# Substitutions in an antibody Fv modelled against a bacterial OB-fold protein

The target, a bacterial nucleic acid binding OB-fold protein (tRNA/helicase-type), poses a problem of mixed chemistry. A loop bearing tryptophan, proline and histidine lies near several arginines, so an antibody must cover ring surfaces while accommodating charges that are costly to strip of water.

Target sequence: MRSYSRWLLAAVLWVLASVAWAHHGWSAYDNQNELTLTGTVVSAVFEWPHAEVVIDTGEKQWRVVLAPPSRTRARGLLPEWVTEGATVTVVGYPHRVDEVELRAERIIVGDEAIELR

Starting Fv: VH: QVQLPESGPRLVKPSETLSLTCSVSGESITNVDYVWTWIRQHPGKGLEWIGNIDSSGLTSYSPSLKTRLTISIDTSKNQFYLRLNSATAADTAVYYCARGYGGDDDEFIDSVRFSVWGQGTTVTVSS VL: DIVMTQSPLSLPVTPGEPASISCRSSQSLLRSSGNRYVDWYLQKPGQSPQLLIYLVSNRFSGVPDRFSGSGSGTYFTLKISRVEAEDVGVYYCMQVGPGTLTFGQGTKVEIK

All structures and effects described here are computed predictions of the interface, not measurements. Numbering is sequential along each chain and follows no antibody scheme. Each trial is built on, and compared with, the best design so far, called the parent.

At the start, heavy-chain V35, N52 and V112 and light-chain V96, G99 and L101 surround target W48. Heavy-chain D33 and D105 form salt bridges with target R71.

## 1. Heavy-chain positions 32, 102 and 112

Three heavy-chain substitutions, V to D at position 32, G to E at position 102 and V to I at position 112, are together expected to reduce affinity. In the parent, V32 lies against target S70 and R71, the G102 backbone hydrogen-bonds to target H50, and V112 contacts target W48. The variant cannot be placed reliably, so the cause remains open.

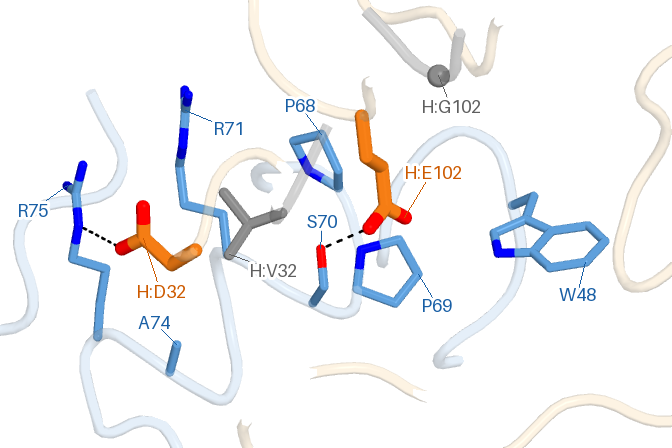
Heavy-chain V32D and G102E near target W48, P68, S70 and R71, with old side chains gray, new ones orange and target residues blue. Dashes in these pictures mark polar contacts in a single prediction; the text follows the consensus of the predictions, so the two can differ.

## 2. Heavy-chain positions 60 and 105, light-chain position 99

Heavy-chain S to D at position 60 and D to N at position 105, with light-chain G to D at position 99, are expected to reduce affinity sharply. Asparagine lacks the charge with which heavy-chain D105 pairs with target R71. Both new aspartates replace residues beside target W48, where light-chain G99 makes a backbone-to-backbone hydrogen bond. Charge near that ring may be costly, although no dependable pose emerges to confirm it.

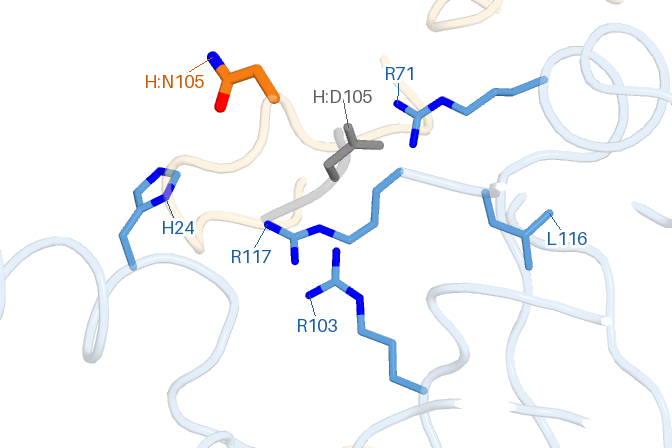
Heavy-chain D105N, overlaid on the parent's pose, near target R71, R103 and R117.

## 3. Heavy-chain position 52, light-chain positions 32 and 96

Combining heavy-chain N to R at position 52 with light-chain S to A at position 32 and V to I at position 96 is expected to reduce affinity greatly. Heavy-chain N52 and light-chain V96 both rest against target W48, whereas light-chain S32 only grazes target D98 and E101. Larger side chains could crowd the tryptophan, but the variant's placement is too uncertain to tell.

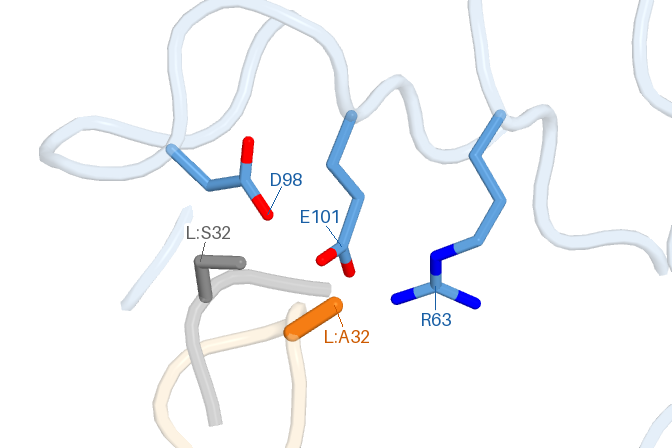
Light-chain S32A, overlaid on the parent's pose, near target R63, D98 and E101.

## 4. Heavy-chain positions 56 and 60, light-chain position 101

Heavy-chain S to H at position 56 and S to M at position 60, plus light-chain L to F at position 101, are expected to reduce affinity substantially. Heavy-chain S56 hydrogen-bonds to target R73, and the other two positions border target W48. All three side chains grow, which suggests crowding, though the model settles on no trustworthy arrangement.

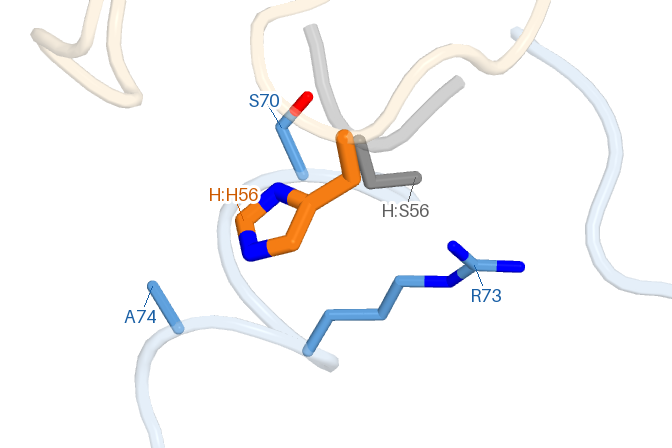
Heavy-chain S56H near target S70, R73 and A74.

## 5. Heavy-chain position 114, light-chain position 32

Heavy-chain F to I at position 114 and light-chain S to A at position 32 are expected to leave affinity essentially unchanged. Neither residue at heavy-chain position 114 touches the target consistently. The Fv moves, light-chain A32 settles against target D98, and heavy-chain D105 loses contact with target R117. Gain and loss may cancel, and the starting design remains the parent.

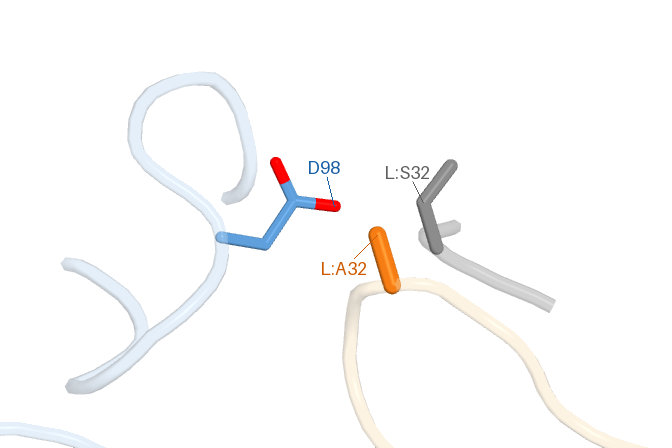
Light-chain S32A beside target D98, with the parent overlaid on the new pose.

## 6. Heavy-chain positions 102 and 104, light-chain position 101

Heavy-chain G to L at position 102 and D to E at position 104, with light-chain L to A at position 101, are expected to enhance affinity. In CDR-H3, position 102 trades its backbone hydrogen bond to target H50 for nonpolar contact with target W48 and P68. The longer E104 reaches target R103 in a salt bridge, where aspartate only skimmed target R71. Light-chain A101 still touches target W48.

As the Fv repositions, heavy-chain W49 and F114 meet target W48 and heavy-chain V112 meets target P49, while heavy-chain D105 loses target R71 and R117. Fuller enclosure of the tryptophan plausibly outweighs these losses. All three substitutions are carried forward.

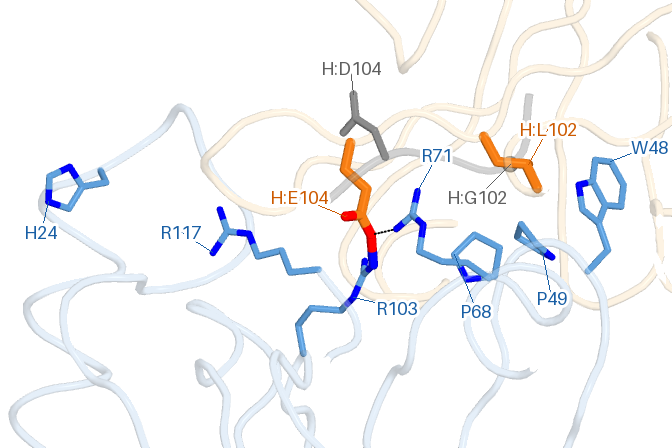
Heavy-chain G102L and D104E near target W48, P68, R71 and R103.

## 7. Heavy-chain positions 35 and 110, light-chain position 33

Heavy-chain V to I at position 35 and D to L at position 110, alongside light-chain S to Y at position 33, are expected to enhance affinity. Heavy-chain I35 maintains contact with target W48. Heavy-chain L110 gives up a hydrogen bond to target H50 and a salt bridge with target R103, and instead covers target H50 and P68. In CDR-L1, Y33 replaces a marginal contact with target E101, lying against target P49 and H50 and hydrogen-bonding to the latter's backbone.

Heavy-chain I109 also gains target A28, and light-chain R31 no longer sits near the like-charged target R63. Covering ring surfaces appears worth the lost ion pair, and this variant becomes the parent.

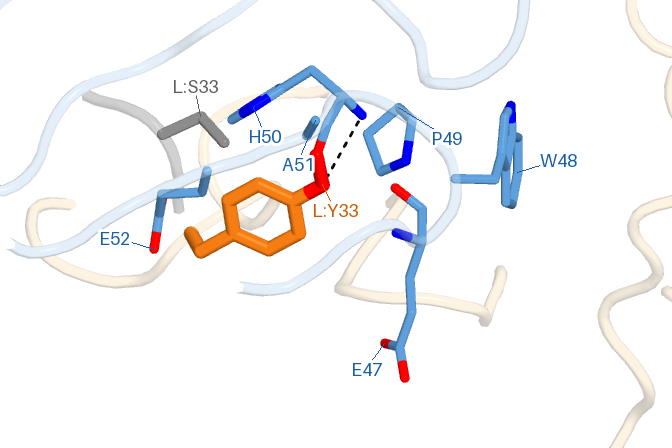
Light-chain S33Y near target P49, H50 and E52, with the parent overlaid on the new pose.

## 8. Heavy-chain positions 35 and 108

Heavy-chain I to K at position 35 and F to Y at position 108 are expected to reduce affinity markedly. In the parent, I35 adjoins target W48, and F108 spans target Y93, R103, A104, E105 and R117. Burying a lysine seems the harsher change, but without a credible pose the added hydroxyl cannot be excluded.

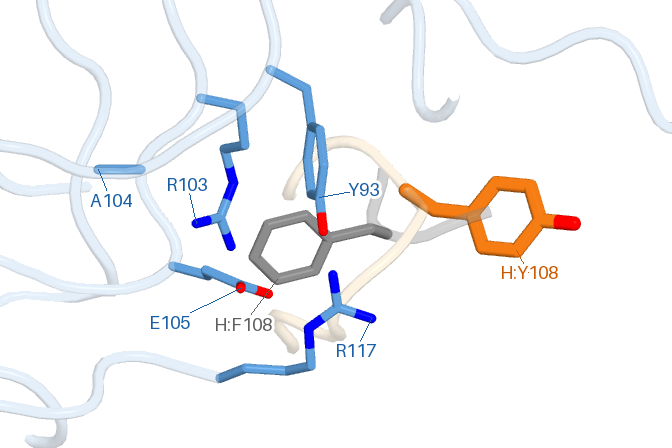
Heavy-chain F108Y, overlaid on the parent's pose, near target Y93, R103 and R117.

## 9. Heavy-chain positions 30 and 110, light-chain position 33

With heavy-chain T to S at position 30, heavy-chain L to E at position 110 and light-chain Y to S at position 33, the variant is expected to reduce affinity. Heavy-chain position 30 stays off the interface. Heavy-chain E110 hydrogen-bonds to target H50 and pairs with target R71 and R103, but leaves target P68. Light-chain S33 forfeits the tyrosine's hold on target P49 and H50, and heavy-chain contacts with target S27 and A28 disappear. The new salt bridges apparently cannot repay the lost coverage.

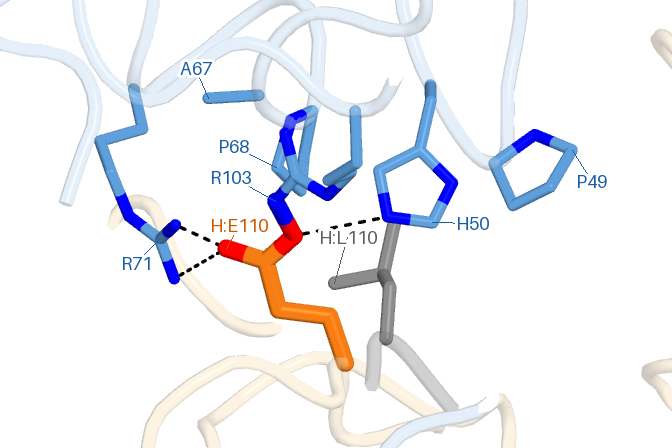
Heavy-chain L110E near target H50, P68, R71 and R103.

## 10. Heavy-chain positions 33, 52 and 112

Heavy-chain D to V at position 33, N to D at position 52 and V to E at position 112 are expected to reduce affinity severely. Valine cannot reproduce the salt bridge from D33 to target R71. The two new carboxylates replace neutral neighbors of target W48, where they may be poorly hydrated. The variant has no well-defined placement, so both explanations are tentative.

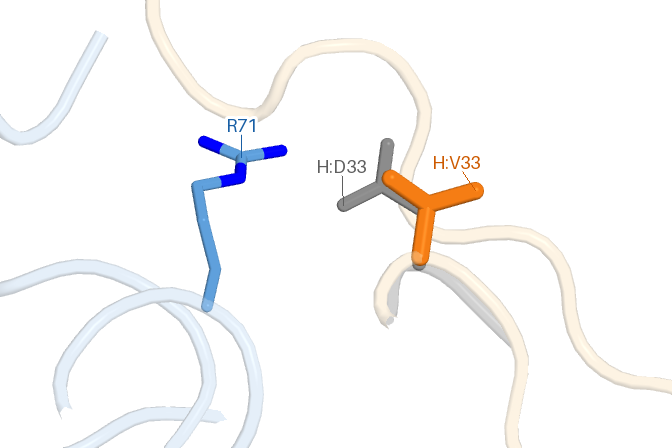
Heavy-chain D33V, overlaid on the parent's pose, beside target R71.

## 11. Heavy-chain position 103, light-chain position 34

Substituting G to D at both heavy-chain position 103 and light-chain position 34 is expected to reduce affinity. Heavy-chain G103 only brushes target R71, light-chain G34 has no lasting contact, and neither aspartate finds a partner. Heavy-chain W49 loses target W48. The local contacts explain little, although the glycines may permit loop shapes that aspartate disfavors.

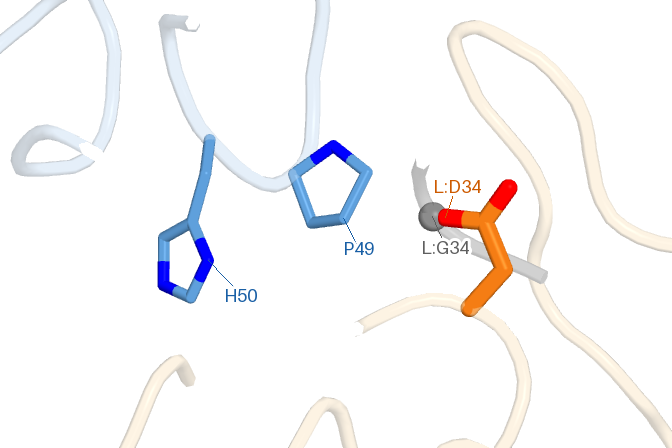
Light-chain G34D near target P49 and H50.

## 12. Heavy-chain position 108, light-chain position 33

Heavy-chain F to A at position 108 and light-chain Y to N at position 33 are expected to reduce affinity by a wide margin. Heavy-chain A108 contacts only target W26, abandoning the patch around target R103 and R117. Light-chain N33 makes glancing contacts and lacks the hydrogen bond to the target H50 backbone. Contacts with target S27, A28 and P49 also lapse elsewhere, suggesting that one or both aromatic rings help seat neighboring residues.

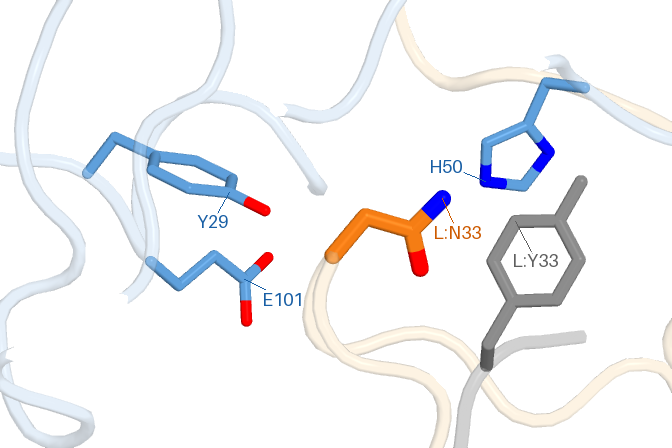
Light-chain Y33N near target Y29, H50 and E101, with the parent overlaid on the new pose.

## 13. Heavy-chain positions 32 and 102

Heavy-chain V to E at position 32 and L to E at position 102 are expected to reduce affinity. E32 loses valine's contacts with target S70 and R71, including the backbone hydrogen bond to S70. E102 retains target P68 but releases target W48. Neither forms a salt bridge, so, in keeping with trial 1, a nearby arginine seems insufficient reason to introduce an acid.

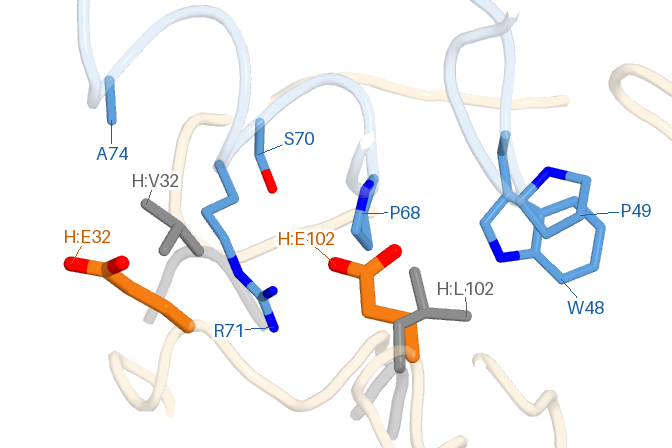
Heavy-chain L102E and V32E near target W48, P68, S70 and R71.

## 14. Heavy-chain position 58, light-chain position 32

Heavy-chain L to M at position 58 and light-chain S to A at position 32 are expected to enhance affinity. In CDR-H2, the longer, flexible methionine keeps leucine's contact with target P69 and extends to target E47 and R73. Light-chain position 32 is out of steady contact before and after. Methionine is therefore the likelier contributor, though it is not tested alone. Both substitutions pass into the parent.

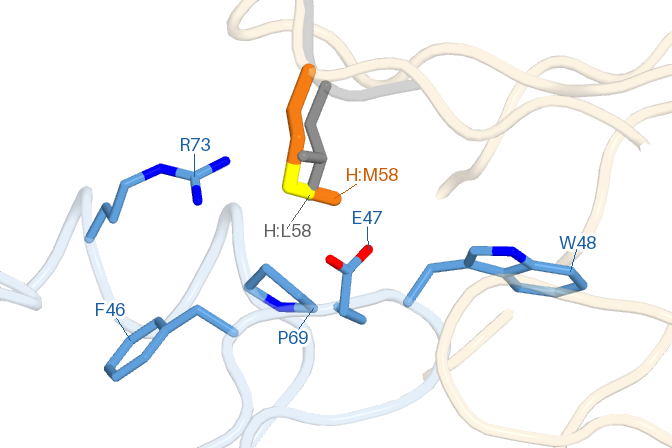
Heavy-chain L58M near target E47, P69 and R73.

## 15. Heavy-chain positions 55 and 104, light-chain position 30

Heavy-chain S to D at position 55 and E to N at position 104, with light-chain L to V at position 30, are expected to reduce affinity. Heavy-chain position 55 still only skims target S70, and light-chain position 30 remains uninvolved. The shorter, neutral heavy-chain N104 loses salt bridges to both target R71 and R103, a likely cost. Heavy-chain V112 gains target W48, but heavy-chain L102 loses target W48 and P49, and heavy-chain I109 loses target A28.

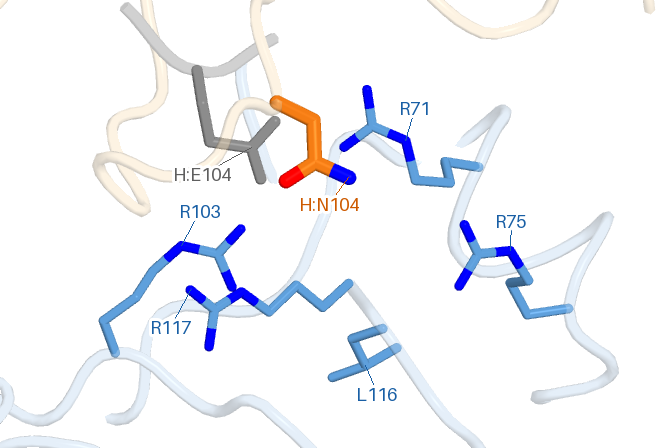
Heavy-chain E104N near target R71, R103 and R117.

## 16. Light-chain positions 33 and 96

Light-chain Y to D at position 33 and V to I at position 96 are expected to reduce affinity. I96 preserves contact with target W48 and P49. D33 hydrogen-bonds to target Y29 and H50 and touches target V65, but loses the tyrosine's contacts with target P49 and E52. Heavy-chain M58 also leaves target E47 and P69. New polar links, from heavy-chain S60 to target W48 and light-chain R31 to target E52, seem not to compensate.

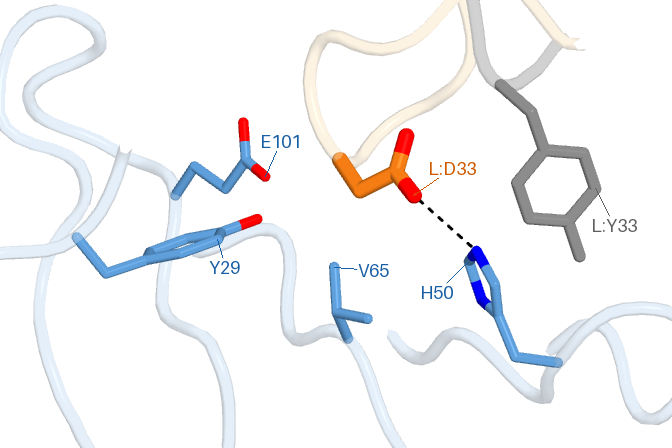
Light-chain Y33D near target Y29, H50 and V65, with the parent overlaid on the new pose.

## 17. Heavy-chain position 110, light-chain positions 37 and 101

Heavy-chain L to H at position 110, with light-chain Y to E at position 37 and A to L at position 101, is expected to reduce affinity. Heavy-chain H110 keeps target H50 but exchanges target P68 and R103 for V65. Light-chain E37 loses the tyrosine's packing and hydrogen bond with target H50, while light-chain L101 still contacts target W48. Heavy-chain S60 gains a hydrogen bond to target W48, but heavy-chain S56 loses its bond to target R73. Poorer coverage of target H50 and P68 probably contributes.

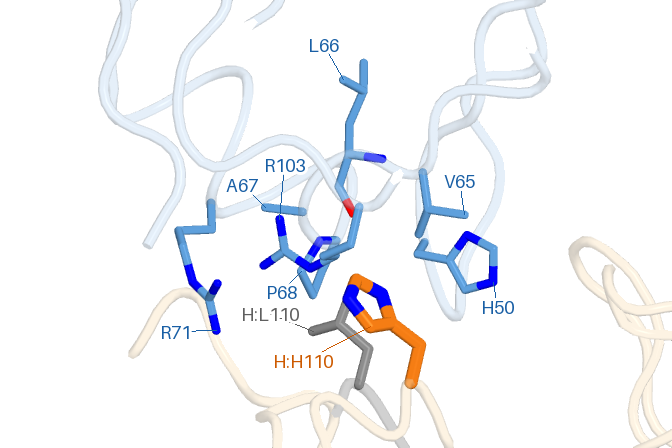
Heavy-chain L110H near target H50, V65, P68 and R103.

## The resulting design

The best design comes from trial 14 and includes the substitutions of trials 6 and 7. Its interface is confidently modelled, and its predicted affinity is far above that of the starting Fv.

Final Fv: VH: QVQLPESGPRLVKPSETLSLTCSVSGESITNVDYIWTWIRQHPGKGLEWIGNIDSSGMTSYSPSLKTRLTISIDTSKNQFYLRLNSATAADTAVYYCARGYLGEDDEFILSVRFSVWGQGTTVTVSS VL: DIVMTQSPLSLPVTPGEPASISCRSSQSLLRAYGNRYVDWYLQKPGQSPQLLIYLVSNRFSGVPDRFSGSGSGTYFTLKISRVEAEDVGVYYCMQVGPGTATFGQGTKVEIK

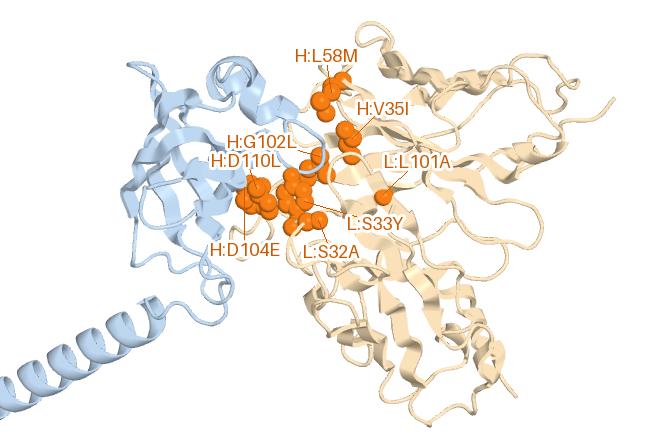
The final complex, with the target pale blue, the Fv pale orange and side chains that differ from the start as orange spheres.

## What the predictions favor at this site

The predictions favor an uncharged, largely hydrophobic enclosure for target W48 and P49. It comprises heavy-chain I35, W49, N52, L102, V112 and F114 and light-chain V96 and A101, with a backbone hydrogen bond from light-chain G99. Target H50 and P68 are best covered by leucine at heavy-chain position 110, supported by tyrosines at light-chain positions 33 and 37 that both pack against and hydrogen-bond to the histidine. Heavy-chain V32, M58 and F108 extend the nonpolar contact toward target S70, P69 and R117, respectively.

Acids are favored where they reach an arginine without displacing such packing: heavy-chain D33 with target R71, heavy-chain D54 with target R73, and heavy-chain E104 with target R71 and R103.

The predictions argue against placing charges around target W48, exchanging the contacting leucines and aromatics for polar or small residues, and replacing loop glycines with aspartate. Because every trial combines substitutions, these preferences are better supported as patterns than as effects of single residues.